# Mutating a minibinder against a MarR-type helix-turn-helix protein

The binder covers a mostly helical surface on an HTH MarR-type domain-containing protein from Thiotrichaceae. Tryptophan, isoleucine and leucine side chains form a hydrophobic patch there, bordered by serines and charged residues.

Target sequence: MPTKPNRKPEIGISSIEADIFKQANQYSDETLAEINQLLMIWGMTALQHSALRVIYVHDKEDVGLPSGEIGKHLITRVPDVTRLLDRMAEKKWLIRERDKNNRRVVRTRLTKIGIELVESTHSSLVKLEQDRLAHMTDREKAELKRLLELAVNHQAD

Starting minibinder, 66 residues: QDYEEFLQEQRAQFPRVIERLRRLAASEEDPGEAEAIEAFAREFEERFRALMRFLQSPEFRERFEQ

Backbone model:
């Protein structure tokens, strides 16, 4: 005979830790949705833009970054960084070349198109991010940033 | 509402991006790279035309002006 499960009332009680997790996810998901809407007019996804920006910021000598280094800096976990970068190279946004000194390493650098994409979207993305938190004071934003860093680096000294 | 304002702001940006890309192509010494930049500028121009058609469309007026 089938029985109906008895629901335990304590499962409906939310801890402060669970509430923090839910609220951070909501903020992240809503912000990311807005970023993707912005970037679709430019013909790119938020993930593609993130990869361009990682290279722009970290490859200041224009020698290219290894795929693993790019993957390490991406906030979103990417199962196949190589496939992501190859698709962007097909669009001529970046160039992928084997390292002259270590053929096992593929270095990725921006083309002039890739640089233009990052530079052209930067101010719009900054404004979007600022507008998202415009109801908070500078002190509140600084404290939120500090607390999020503490939570992300829970093994930090 | 905010999306409509965002679209209007991008309308001003696209012609400037297209012009910068074409200047980059014109100054590029490698003909293959110059052609790649010019081809990308044409893609951006098509996106700009699509944006202008959407902003002028009955779908836009029905959705965002009512």
């Amino acid at each position: 005979m089938p029985t109906k499960p008895n629901r335990k009332p304590e499962i409906g009680i939310s801890s402060i830790e669970a509430d923090i997790f839910k609220q951070a996810n909501q903020y992240s998901d809503e912000t990311l949705a807005e970023i993707n809407q912005l970037l679709m007019i430019w013909g790119m996804t938020a993930l593609q833009h993130s990869a361009l920006r990682v290279i722009y910021v970290h490859d200041k000598e224009d020698v290219g970054l290894p795929s693993g280094e790019i993957g390490k800096h991406l906030i979103t976990r990417v199962p196949d960084v190589t496939r992501l970068l190859d698709r962007m190279a097909e669009k001529k946004w970046l160039i992928r070349e084997r390292d002259k000194n270590n053929r096992r390493v593929v270095r990725t650098r921006l083309t002039k198109i890739g640089i233009e994409l990052v530079e052209s979207t930067h101010s719009s993305l900054v404004k979007l991010e600022q507008d998202r938190l415009a109801h908070m004071t500078d002190r509140e934003k600084a404290e939120l940033k500090r607390l999020l860093e503490l939570a992300v680096n829970h093994q930090a000294d | 509402q905010d999306y409509e304002e965002f679209l209007q702001e991008q309308r001003a940006q696209f012609p400037r991006v297209i012009e910068r890309l074409r200047r980059l192509a014109a100054s590029e010494e490698d003909p293959g790279e110059a052609e790649a930049i010019e081809a990308f500028a044409r893609e951006f121009e098509e996106r700009f035309r699509a944006l202008m058609r959407f902003l002028q469309s009955p779908e836009f007026r029905e959705r965002f002006e009512q």

The target's patch includes I41, W42, W93, I113 and L117, with K112, E116, S120, S124 and K127 along its polar border. The binder lays its first two helices across this surface. All structures and outcomes here are computed by a model, and none is measured. Each mutant is compared with the parent sequence, meaning the best design so far.

## 1. R20->M + F40->S

In binder helix 1, R20 forms a salt bridge with target E116 and a hydrogen bond to target S120. In helix 2, F40 rests against target W93, I113 and L117.

The predicted loss is large, and the parent sequence stays. The model cannot place the mutant reliably. Losing either the charge pair or the aromatic packing could be responsible.

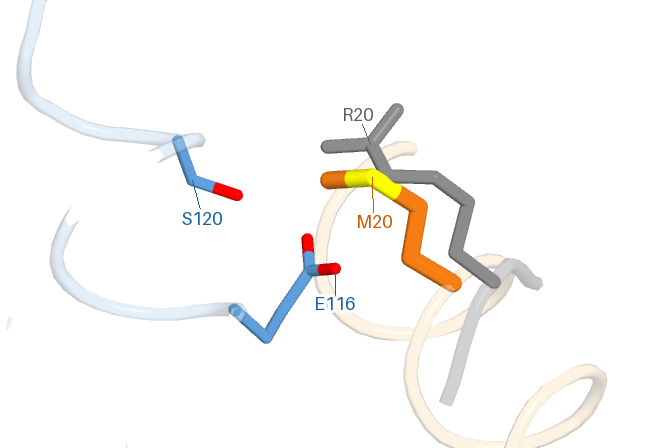
R20->M, laid onto the parent's pose near target E116 and S120, with the old side chain gray, the new one orange and target residues blue. Each close-up shows one of several predicted models, with close polar atoms joined by dashes; the text goes by what most predictions agree on, which may be fewer bonds.

## 2. D2->S + Q13->L + E28->D

Binder D2 makes no lasting contact. Q13, in helix 1, lies against target W42 and hydrogen-bonds to the target's S120 backbone, while loop residue E28 pairs with target K112.

This mutant is less likely to bind, by the model, and is dropped. Its pose is uncertain. Leucine cannot make glutamine's hydrogen bond and aspartate has less reach than glutamate, so either may contribute.

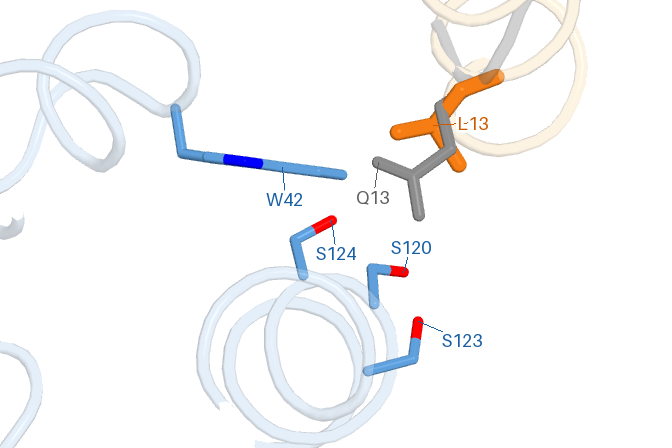
Q13->L with target W42, S120, S123 and S124.

## 3. E28->Q

This mutation neutralizes the binder's salt-bridge partner for target K112 while preserving its size.

The modelled interaction gets much weaker, so E28 stays. No dependable pose emerges, but the result suggests that a negative charge near target K112 matters in this parent.

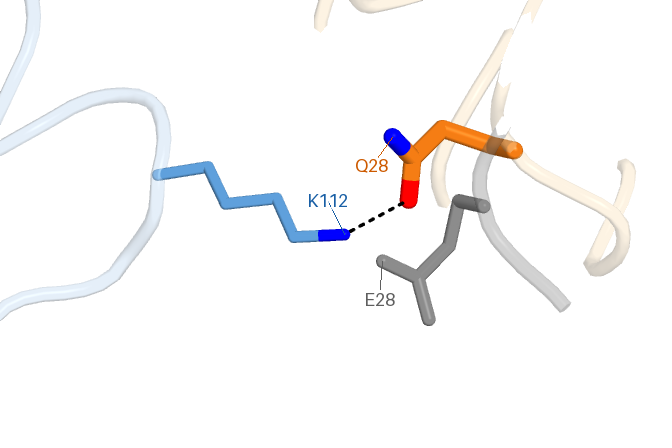
E28->Q beside target K112.

## 4. E28->K + F40->L

The binder charge facing target K112 is reversed, and the ring on target W93, I113 and L117 becomes a smaller aliphatic group.

The pair is predicted to be severely damaging and is discarded. With no reliable pose, charge repulsion and poorer coverage of the patch both remain plausible causes.

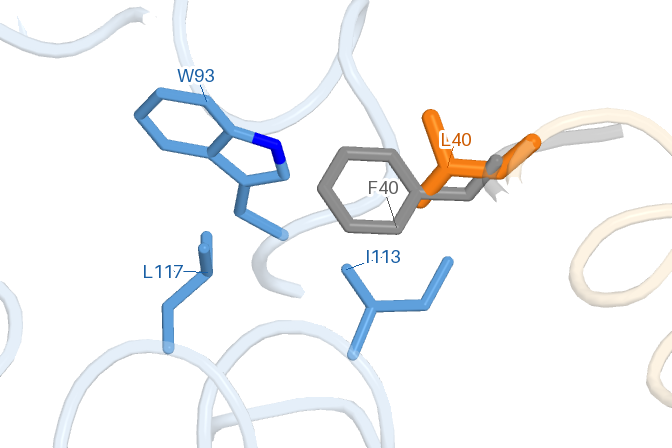
F40->L, laid onto the parent's pose near target W93, I113 and L117.

## 5. L51->Y

Binder L51 sits in helix 2 without consistently reaching the target.

The result is a predicted gain, and Y51 joins the parent sequence. The tyrosine meets target I41, probably extending the hydrophobic interface. Binder F44 also gains contact with target I41, V17 reaches target S120, and Q13 hydrogen-bonds to target S124. In exchange, binder F6 leaves target L38 and binder Q10 loses its hydrogen bonds.

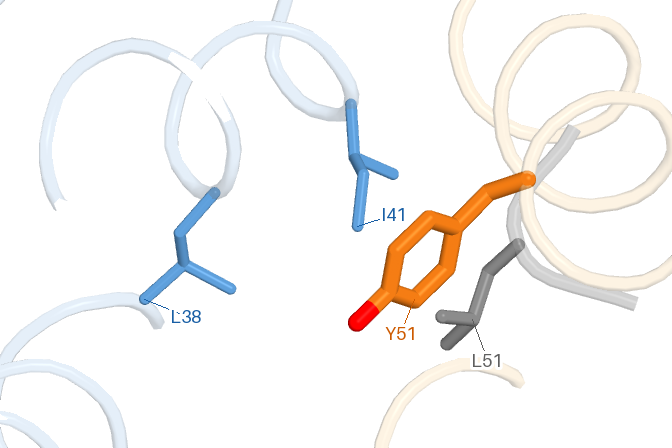
L51->Y near target L38 and I41, with the old binder laid onto the new pose.

## 6. Y51->M

A flexible methionine replaces the binder ring lying on target I41.

This mutant is expected to be a weaker binder, so Y51 is kept. M51 finds no stable contact, and binder F40 parts from target W93, although the start of helix 1 picks up contacts. Since neither leucine nor methionine holds onto target I41, the ring's reach and broad face seem useful.

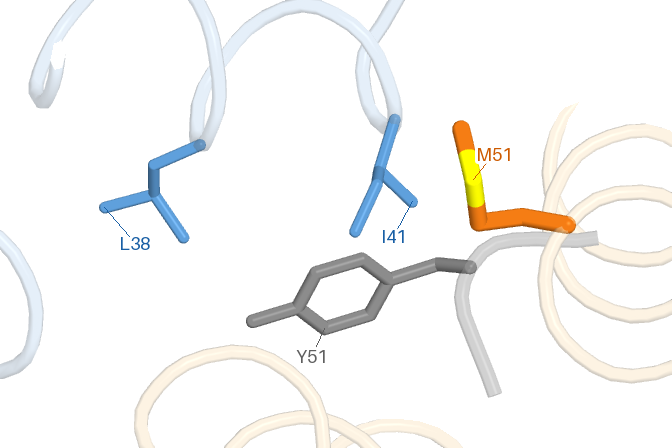
Y51->M near target L38 and I41.

## 7. V17->R + I37->F + R47->M

Binder V17, in helix 1, touches target S120. In helix 2, I37 sits against target K112 and I113, and R47 against target I41 and G43.

The modelled interaction weakens, and the parent sequence stands. R17 forms salt bridges with target E116 and E119, F37 keeps the old partners, and M47 meets target I41 and W42. However, the binder shifts, breaking its links from Q13 to target S124, F14 to target I41 and E28 to target K112. The new salt bridges apparently fail to repay those losses.

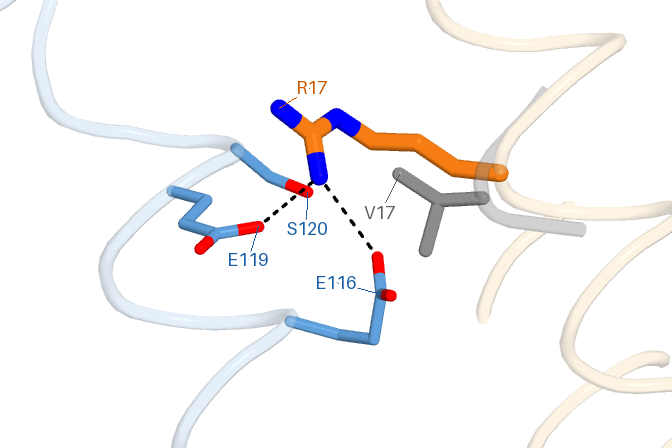
V17->R near target E116, E119 and S120, with the old binder laid onto the new pose.

## 8. Q13->L + F54->Y

Binder Q13 now hydrogen-bonds to target S124, while F54, in helix 2, grazes target Q37.

A predicted loss follows, and neither mutation is kept. L13 only brushes target S124, and Y54 has no regular partner. The missing hydrogen bond is the likelier cause, though Q13->L is not tested alone.

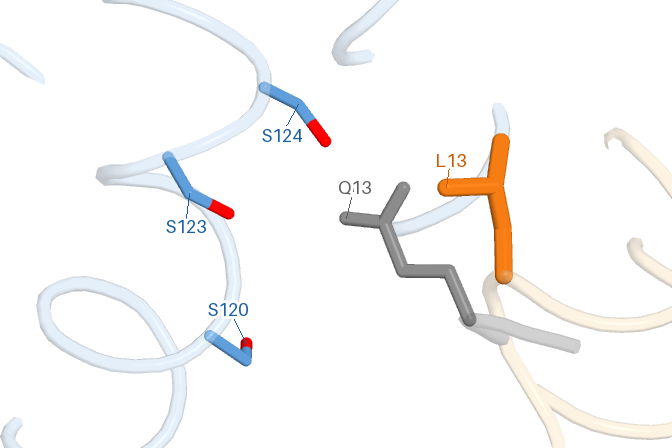
Q13->L with target S120, S123 and S124.

## 9. R20->F + R47->H

Binder R20 pairs with target E116, and R47 lies along target I41 and G43.

By the model, this mutant is far less likely to bind, and both arginines stay. Its placement is unresolved. Phenylalanine cannot form the salt bridge and histidine lacks arginine's length, but their effects cannot be separated.

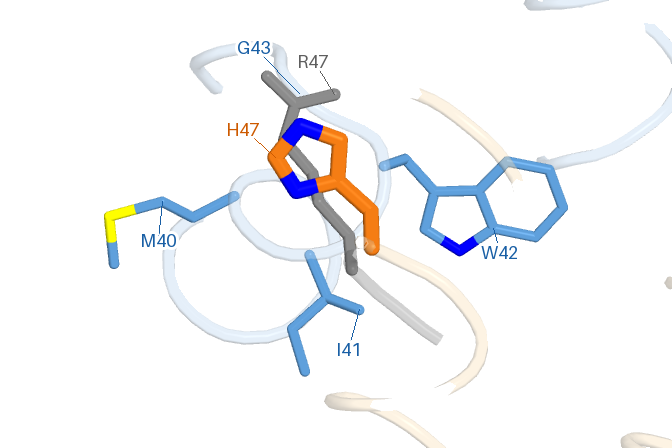
R47->H with target M40, I41, W42 and G43.

## 10. V17->I + E28->S + F48->A

Binder V17 touches target S120, E28 pairs with target K112, and F48, in helix 2, skims target I41.

The combination is predicted to be advantageous, and all three enter the parent sequence. I17 reaches target W42 as well as S120, while S28 and A48 make only marginal contact. Binder F14 and F40 lose target W42 and W93, respectively.

Binder E33 takes over the salt bridge to target K112, which may explain why E28 is dispensable here but not in mutant 3. Isoleucine's extra packing could contribute to the gain.

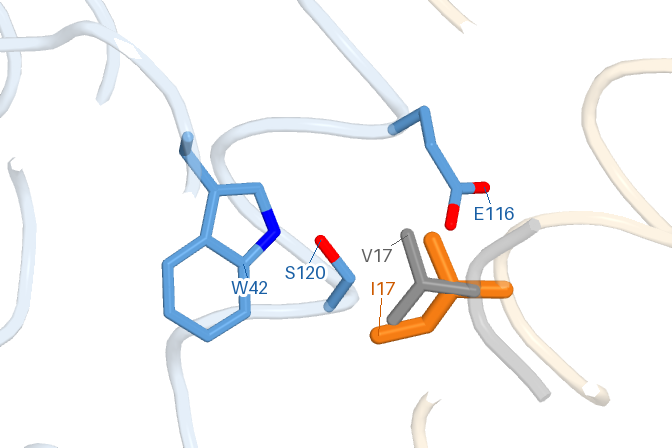
V17->I with target W42, E116 and S120.

## 11. F54->E + S57->T

In this parent, neither binder F54 nor loop residue S57 holds a contact with the target.

The modelled interaction gets stronger, and both mutations are carried forward. E54 lightly brushes target Q37, and T57 stays clear. These contacts do not explain the gain.

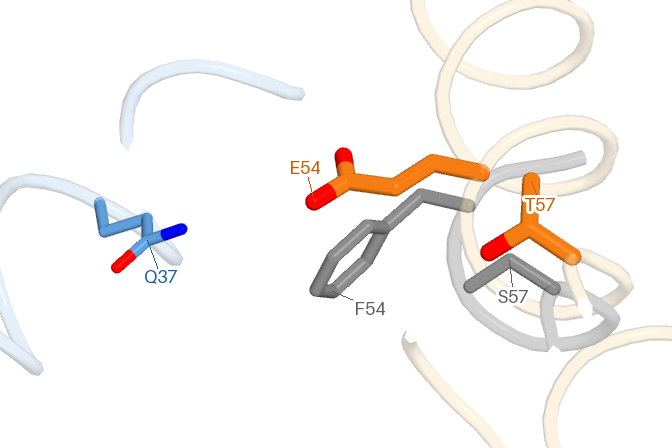
F54->E + S57->T with target Q37.

## 12. D2->S + E19->A

Binder D2, in the opening loop, and E19, in helix 1, both lack stable target partners.

The mutations are predicted to be tolerated, without a gain, so the parent sequence is unchanged. Neither replacement engages the target, which fits the neutral result.

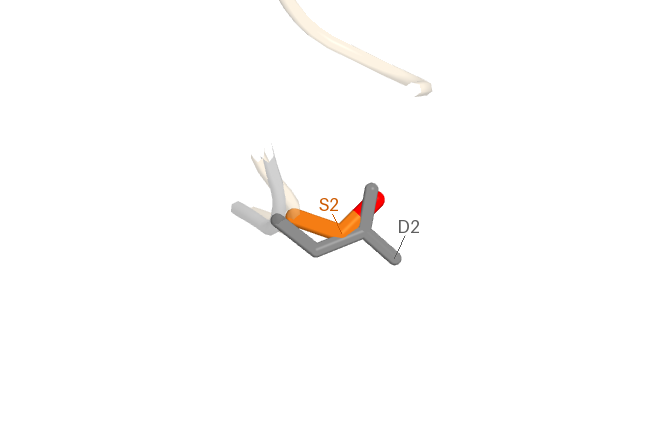
D2->S, with no target residue close enough to draw.

## 13. E9->M + E54->A

Binder E9, in helix 1, just reaches target K127, as E54 does target Q37.

The model expects a weaker binder, and both glutamates stay. Neither new side chain keeps a contact, and binder Q1 loses its hydrogen bond to target K127. That bond, or longer-range electrostatics, may account for the loss.

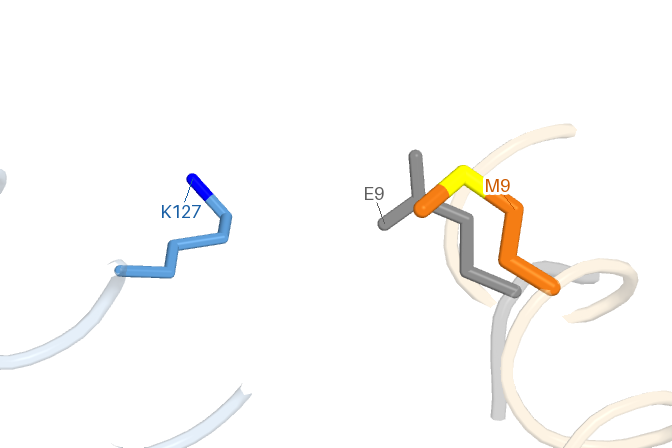
E9->M near target K127.

## 14. R20->N + F40->Y

Binder R20 lies against target E116 in a salt bridge, and F40 covers target I113 and L117.

Predicted binding is about the same, and the parent sequence is retained. N20 scarcely reaches target E116. Y40 preserves the ring's packing and adds a hydrogen bond to the target's W42 backbone. This may offset the lost salt bridge, or the bridge may matter little here.

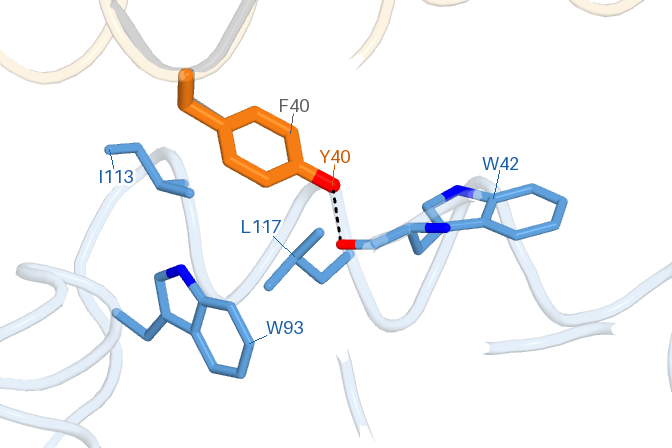
F40->Y with target W42, W93, I113 and L117.

## 15. L24->A + F40->T

Binder L24, in helix 1, grazes target K112 and E116, while F40 sits on target I113 and L117.

A large predicted loss rules this mutant out. A24 only skims target K112, and T40 hardly reaches target I113. Binder E33 also loses its salt bridge, and R47 leaves target G43. Every mutant without an aromatic ring at binder position 40 fares much worse, which implicates the ring, although each carries a second mutation.

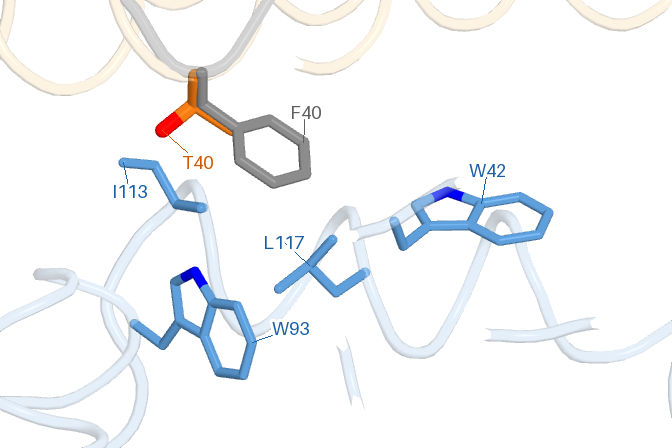
F40->T with target W42, W93, I113 and L117.

## 16. Q56->E + T57->S

Binder Q56, in helix 2, and T57, in the following loop, have no persistent target contact.

The modelled interaction is essentially unchanged, and the parent sequence stays. The new residues are likewise unengaged. Restoring S57 at no evident cost hints that F54->E mattered more in mutant 11.

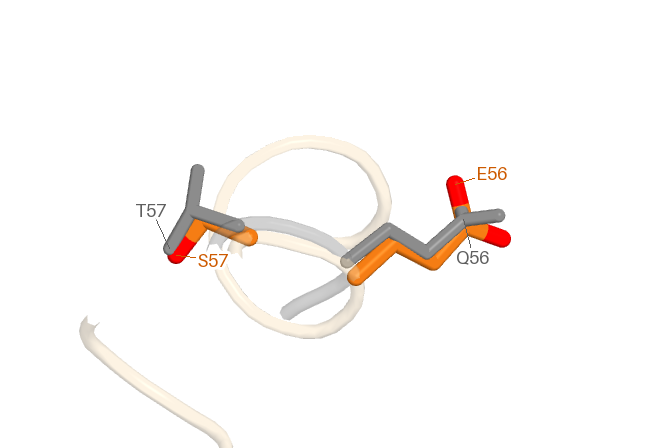
Q56->E + T57->S, with no target residue close enough to draw.

## What the target asks of a binder

The best design is mutant 11, which carries V17->I + E28->S + F48->A + L51->Y + F54->E + S57->T. By the model, it is far more likely to bind than the starting design, and its interface is predicted with confidence.

Final sequence: QDYEEFLQEQRAQFPRIIERLRRLAASSEDPGEAEAIEAFAREFEERARAYMRELQTPEFRERFEQ

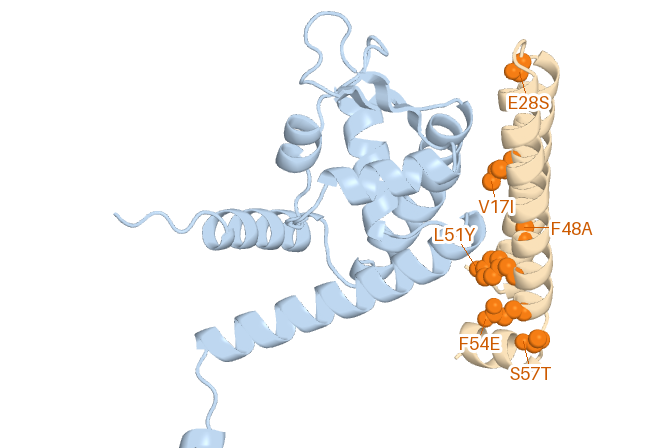
The final complex, with the target pale blue, the binder pale orange and side chains that differ from the start as orange spheres.

The predictions favor broad hydrophobic coverage. Binder F14, F44 and Y51 gather on target I41, I17 and F44 meet target W42, I37 meets target I113, and F40 spans target I113 and L117. Tyrosine at binder position 51 has the most direct support, and position 40 appears to accept phenylalanine or tyrosine.

Around this core, they favor an acidic partner for target K112, supplied by binder E28 or E33, and a hydrogen-bonding side chain at binder position 13. Binder R47 hydrogen-bonds to the backbone of target M40, I41 and W42, and both mutants replacing it fare worse. Binder R20 pairs with target E116, though asparagine is tolerated alongside Y40.

The predictions disfavor non-aromatic residues at binder positions 40 and 51, leaving target K112 without an acidic partner, and bulky combinations that shift the binder away from its existing contacts.